The target is a YopX protein domain-containing protein from Lentisphaerota.

Target sequence: MKKINDKDESPKAVSELNGFKMGDFVKVKDGIKDPDDDKTTIGNWCGRIAEIYDNGIALIKWDSITIRGMNIKNIRKYEKEGFLWGEINLGLYELEKTTPRDNEDDADEEISKILWQCFRKEYFPEYYD

Starting minibinder: SLEEIEEKVKEVLRRIYEYEEKLAILEIMYGKGKIPEEKYDYYRRYYENRLNKLIEKLRRLLQ

Modelled complex:
């Protein structure tokens, strides 16, 4: 019901584009900064392509090593604000294919641990471990 | 080997128990009005998805 008049402006999901495909393990090119925060450098961060759009944008879900390297105080703030910190949209031209350095489940496990810590700190700080 | 399978099953069961405990805590906290519905839905769906994936993994190990 929300797609009325959503013509020719909305990118469409595709299975591959420009040599990238869904599920590819990628690294953000050196020197790239967070498009929403130019004080945060995301170059060399790694993740997996979860979605590719025909306008050349990809949804990247960060790998476990990248997540482990994030500033926990920033993550807590993002959680309070409802920000999706475990993923990012980037142009395919900002990415390069590389070899996986973890398993997909590893990232989910790191996120699960951090989310629980955020939940406990927010709603019952006296009982977190 | 059978020993390898047993160790994997033990680890999966441990993780299942941990997620079930988290879900139980979420239900209690929500029932007490301590968590906004939006946040409850968010955490519940996340941990339920994790639990379901672990159950499927267990099913595959026991084939």
């Amino acid at each position: 019901m929300k797609k009325i008049n959503d013509k020719d402006e909305s990118p469409k999901a595709v299975s591959e584009l420009n040599g990238f495909k869904m599920g590819d393990f990628v690294k953000v090119k050196d020197g790239i900064k967070d498009p929403d925060d130019d004080k945060t450098t995301i170059g060399n961060w790694c993740g997996r392509i979860a979605e590719i759009y025909d306008n050349g944008i990809a949804l990247i879900k960060w790998d476990s090593i990248t997540i482990r390297g994030m500033n926990i105080k920033n993550i807590r703030k993002y959680e309070k604000e409802g920000f999706l910190w475990g993923e990012i949209n980037l142009g395919l031209y900002e990415l390069e294919k590389t070899t996986p350095r973890d398993n997909e489940d590893d990232a989910d496990e790191e996120i699960s641990k951090i989310l629980w810590q955020c939940f406990r700190k927010e709603y019952f700080p006296e009982y977190y471990d | 080997s059978l020993e390898e399978i047993e160790e994997k099953v033990k680890e999966v069961l441990r993780r299942i128990y941990e997620y079930e405990e988290k879900l139980a805590i979420l239900e209690i906290m929500y029932g007490k009005g301590k968590i906004p519905e939006e946040k409850y839905d968010y955490y519940r769906r996340y941990y339920e998805n994790r639990l379901n994936k672990l159950i499927e993994k267990l099913r595959r190990l026991l084939q």

All the structures here are computed rather than measured, so take every effect on binding as a prediction.

We begin with I35S/Y47R. Versus the incumbent, our starting design, this variant is predicted to be a far weaker binder. The binder's I35, in the loop between its helices, rests on target F119. Its Y47, on helix 2, lies against target S112 and W116 and hydrogen bonds to the target backbone. Serine shortens a greasy side chain, and arginine puts a charge where a ring was. Either could do harm, but the variant has no reliable bound structure to consult.

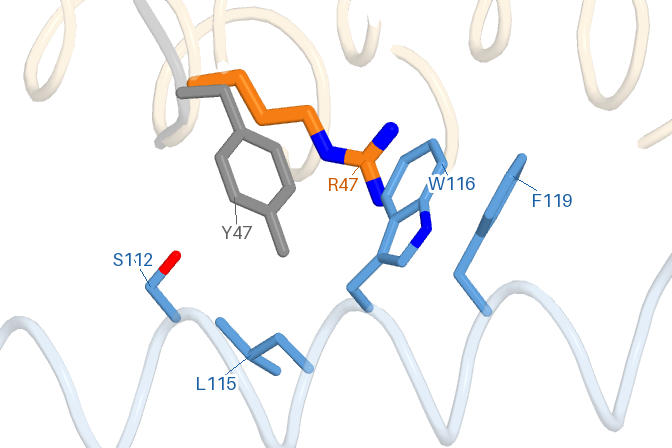
Y47R laid onto the earlier design's pose near target S112, L115, W116 and F119, with the old side chain gray, the new one orange and target residues blue. The close-ups each come from a single predicted structure, whose polar contacts are dashed; only those that persist from model to model count as bonds in the text.

Modeling suggests that our second trial, Y42K/Y47N, greatly loosens binding. In the incumbent, Y42 on helix 2 hydrogen bonds to target E79. Lysine could in principle pair with that acid, but asparagine at 47 is unlikely to cover target W116 as tyrosine does. Losing the ring at 47 is a plausible cause, though neither trial isolates it.

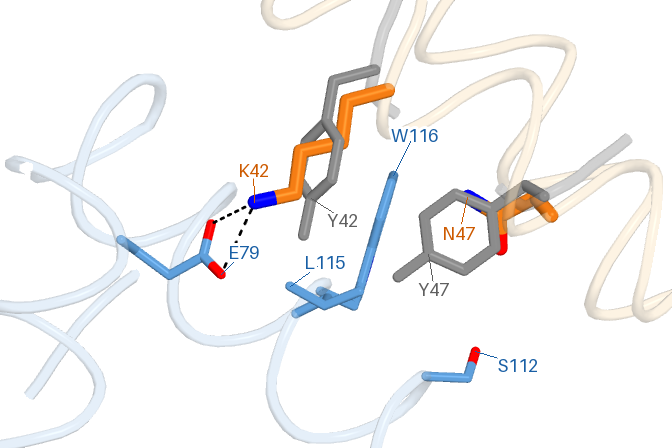
Y47N and Y42K, with target E79, S112, L115 and W116.

Now take the binder carrying L26H, which is predicted to underperform the incumbent by a wide margin. L26, on helix 1, sits against the target's aromatic W116 and F119. This is a single change, so we can assign the loss to it. I infer that a polar imidazole is a poor partner for this oily surface.

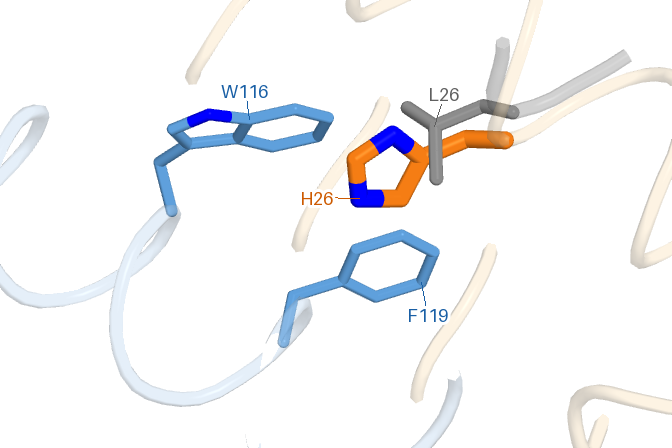
L26H beside target W116 and F119.

Swapping in Y46M is expected to leave the binder much weaker. From helix 2, Y46 touches target I111, S112 and L115 and hydrogen bonds to the backbone at D108 and S112. Methionine is still hydrophobic, but it has neither the flat ring nor the hydroxyl, so grease alone seems insufficient here.

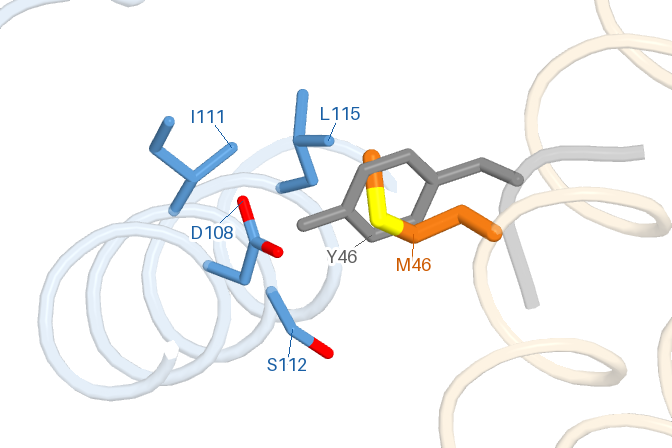
Y46M among target D108, I111, S112 and L115.

In trial five, the K39Y variant is predicted to bind far less well than the incumbent. The binder's K39, early in helix 2, only grazes target E79, K80 and Y123, so its contacts hardly explain the result. Perhaps the positive charge helps near E79, or perhaps there is no room for a ring.

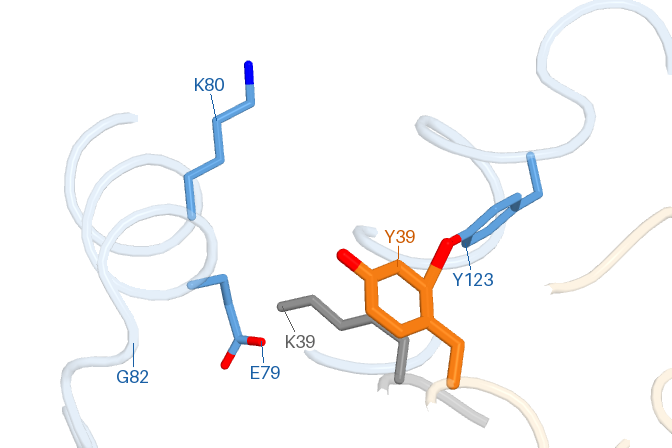
K39Y near target E79, K80, G82 and Y123.

For K22I/Y46L, the modeling points to much looser binding. K22 on helix 1 lays its long side chain against target W116, and isoleucine has less reach. Leucine at 46, like methionine, cannot make tyrosine's hydrogen bonds to the target backbone. That might be enough, but we cannot separate the two changes.

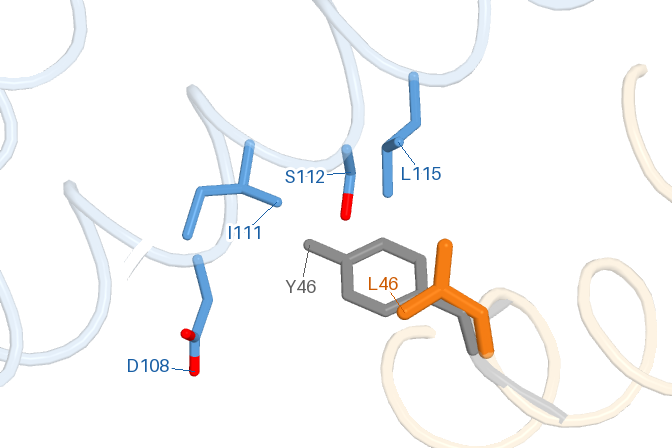
Y46L, with target D108, I111, S112 and L115.

Next is the binder carrying R15K/K22A, which falls far short of the incumbent in predicted binding. R15 on helix 1 forms salt bridges with target D105 and E109. Lysine keeps the charge but gives up arginine's broad, forked tip, while alanine at 22 removes most of the side chain that meets target W116. The variant cannot be placed on the target with confidence, and which change matters is unclear.

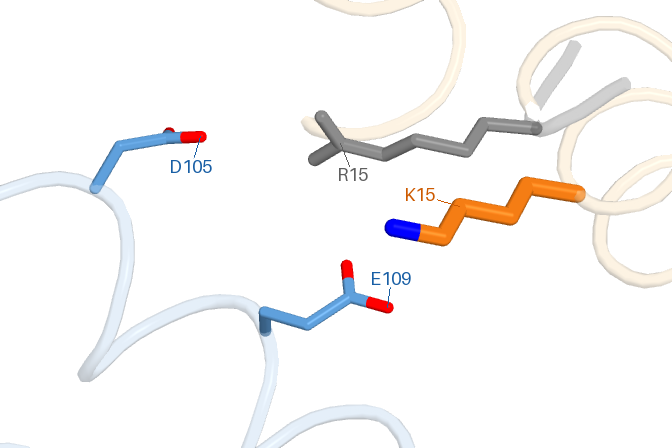
R15K facing target D105 and E109.

Swapping in M29L/L54Y is expected to make the binder stronger. On helix 1, M29 touches target F124, and leucine there reaches both F124 and F119. On helix 2, L54 has no lasting contact with the target, whereas tyrosine hydrogen bonds to E109. Better aromatic packing and a new polar bond could each contribute.

Elsewhere, binder I35 picks up target Y123, binder R15 and R50 lose their salt bridges to target D105, and binder Y47 stops packing against target S112. We carry both changes forward in a new incumbent.

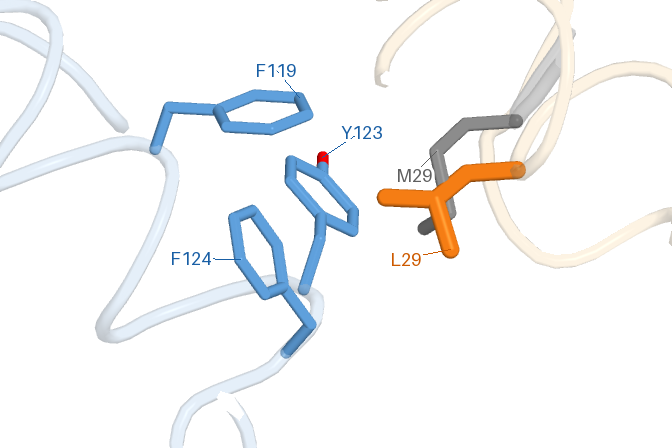
M29L beside target F119, Y123 and F124.

Versus that incumbent, the Y42H variant is predicted to be the weaker binder. Histidine keeps the hydrogen bond to target E79, and binder Y46 even regains contact with target I111 and the backbone of D108. The contacts do not explain this loss, and we keep the tyrosine.

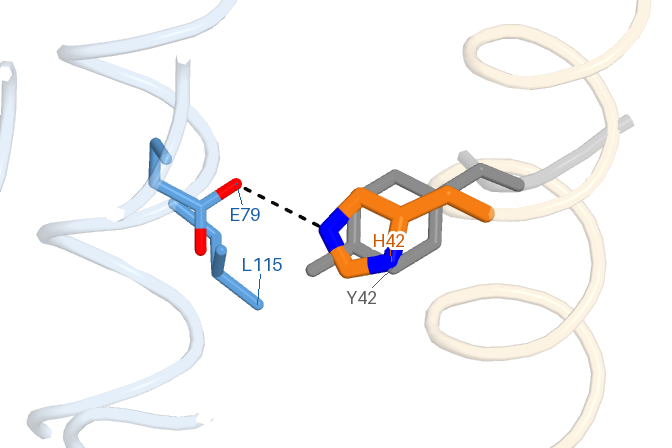
Y42H, with target E79 and L115.

Modeling suggests that trial ten, K22P/Y43F, sharply loosens binding. In the incumbent, K22 leans on target W116, and Y43 on helix 2 leans on target F119. Phenylalanine keeps the ring and drops only the hydroxyl. Proline lacks the backbone hydrogen that a helix needs and may kink helix 1. That makes it my main suspect, although the pairing leaves the question open.

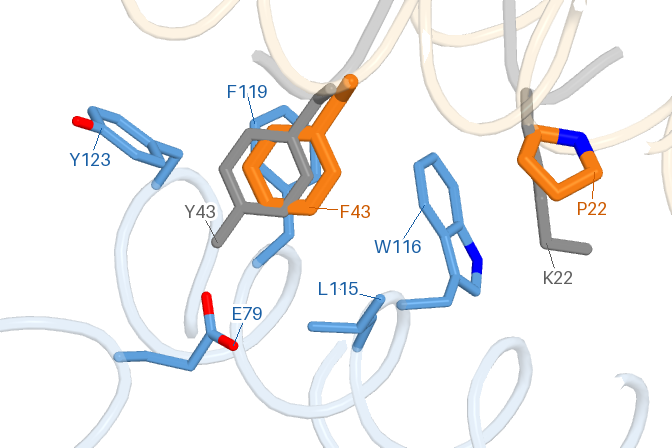
Y43F and K22P, with target E79, L115, W116, F119 and Y123.

Consider now the binder carrying L26I, which outperforms the incumbent in predicted binding. In the current background, L26 packs against target F119 only, having lost W116. Isoleucine touches both. It is just as oily as leucine but branches closer to the backbone, which may fit these two rings better. Together with the histidine result, this suggests that both hydrophobicity and shape count here. L26I joins M29L and L54Y in the incumbent.

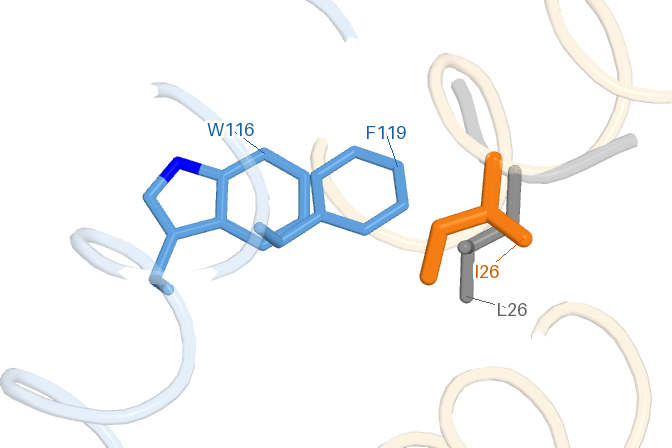
L26I beside target W116 and F119.

Swapping in K39R/Y46L is expected to weaken binding greatly. By now the binder's K39 rests on target Y123, while its Y46 covers target S112 and L115 and bonds to the S112 backbone. Arginine preserves the charge at 39, but leucine again removes the ring and hydroxyl at 46. Every replacement of Y46 has fared badly, though that does not clear the arginine.

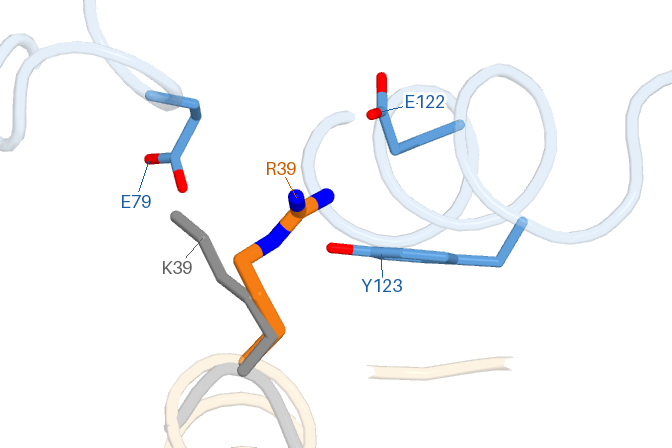
K39R laid onto the earlier design's pose, near target E79, E122 and Y123.

The I25V variant is predicted to bind about as well as the incumbent. At this helix 1 position, isoleucine and valine both meet target W116, so the extra carbon appears to add little. With no gain, we stay with isoleucine.

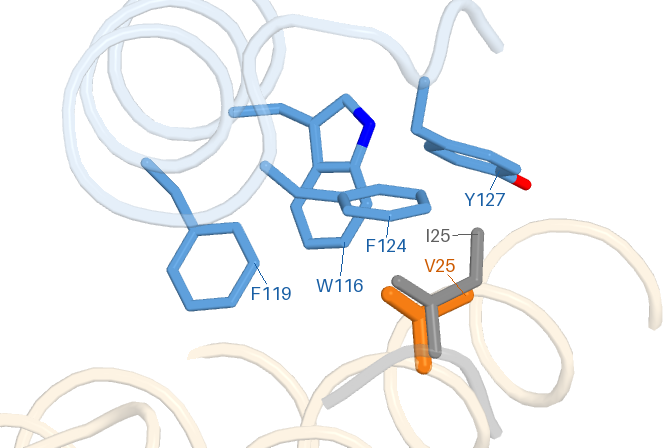
I25V, with target W116, F119, F124 and Y127.

Trial fourteen returns to Y42H, now with I26 in place, and the modeled complex suggests little change in binding. The hydrogen bond to target E79 again survives. Binder I25 gains contact with target F124, and binder K39 and Y43 gain hydrogen bonds to the target's K80 backbone and E79, respectively. Binder Y19 loses its bond to target E109. The incumbent stays, but notice that the cost of a change seems to depend on its background.

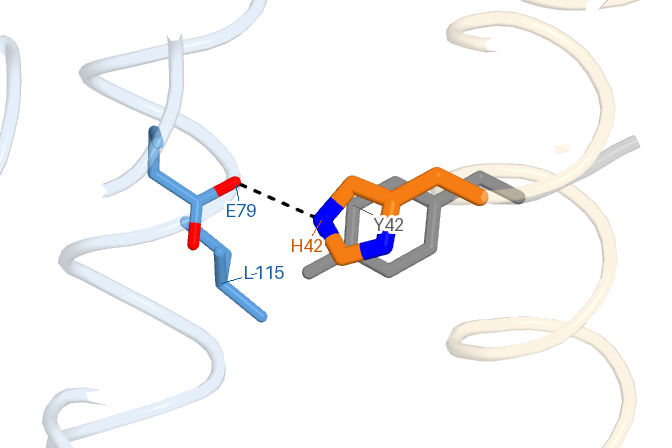
Y42H in the I26 background, with target E79 and L115.

Then we have the binder carrying R15N, which roughly matches the incumbent in predicted binding. Arginine lies against target E109 and forms a salt bridge with it, while the short, neutral asparagine scarcely reaches it. That bridge looks dispensable here, perhaps because binder Y19, R50 and Y54 also engage E109. The change is not carried forward.

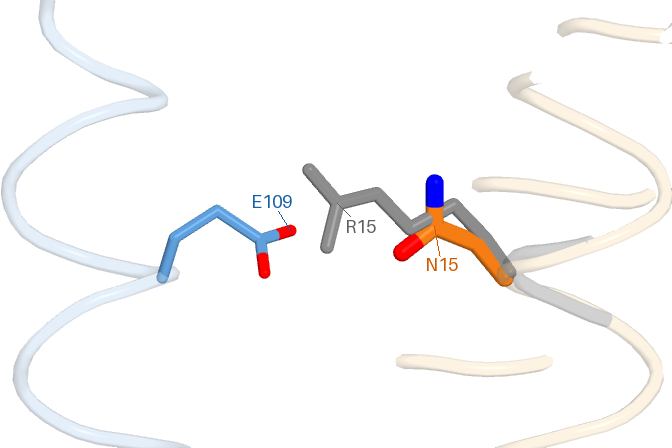
R15N near target E109.

Swapping in K22Q is expected to leave an about equally good binder. Glutamine rests on target W116 as lysine does, although binder Y19 loses its hydrogen bond to target E109. Position 22 apparently can do without a charge when a fairly long side chain remains. We keep the lysine.

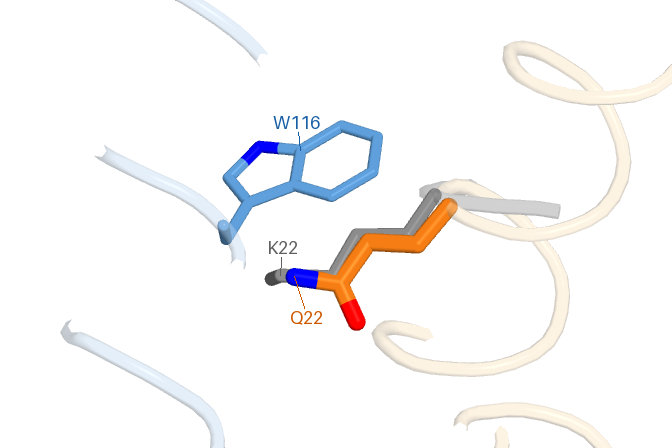
K22Q beside target W116.

The best design overall is therefore M29L/L54Y/L26I. It is predicted to bind far better than the start, and its interface is modeled with confidence.

Final sequence: SLEEIEEKVKEVLRRIYEYEEKLAIIEILYGKGKIPEEKYDYYRRYYENRLNKYIEKLRRLLQ

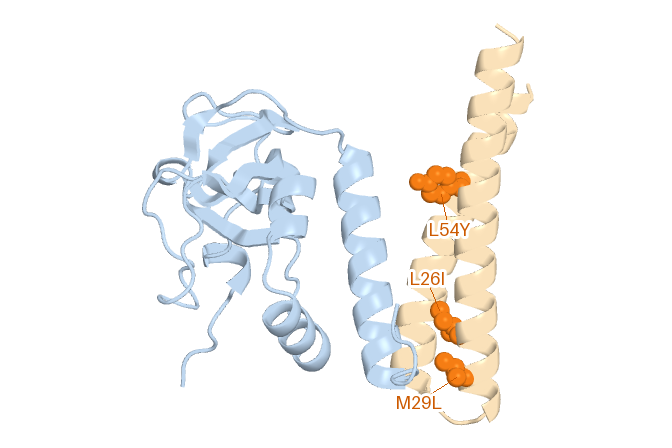
The whole final complex, with the target pale blue, the binder pale orange and the side chains changed by L26I, M29L and L54Y as orange spheres.

So what does this target want? The predictions favor well-fitted hydrophobic cover for its aromatic patch of W116, F119 and Y123. On the binder, that means isoleucine at 26, with isoleucine or valine at 25 and a long side chain such as lysine or glutamine at 22. In the best design, L29, I35, P36, K39 and Y43 complete that cover.

Along the target helix around S112, the predictions favor tyrosines that both pack and hydrogen bond to the backbone. The evidence is most direct for binder Y46, while Y47 is replaced only alongside other changes.

The target's acids take hydrogen bond donors and positive charges. Binder Y19, R50 and Y54 meet target E109, binder K53 pairs with target D105 and D108, and binder Y42 bonds to target E79. The gain from Y54 and L29 belongs to them as a pair, and the salt bridge from binder R15 appears optional.

Finally, the predictions argue against histidine at binder position 26, tyrosine at 39 and an aliphatic replacement for Y46. With less certainty, because the changes come in pairs, they also argue against losing the ring at 47, shrinking I35 to serine, or putting alanine, isoleucine or proline at 22.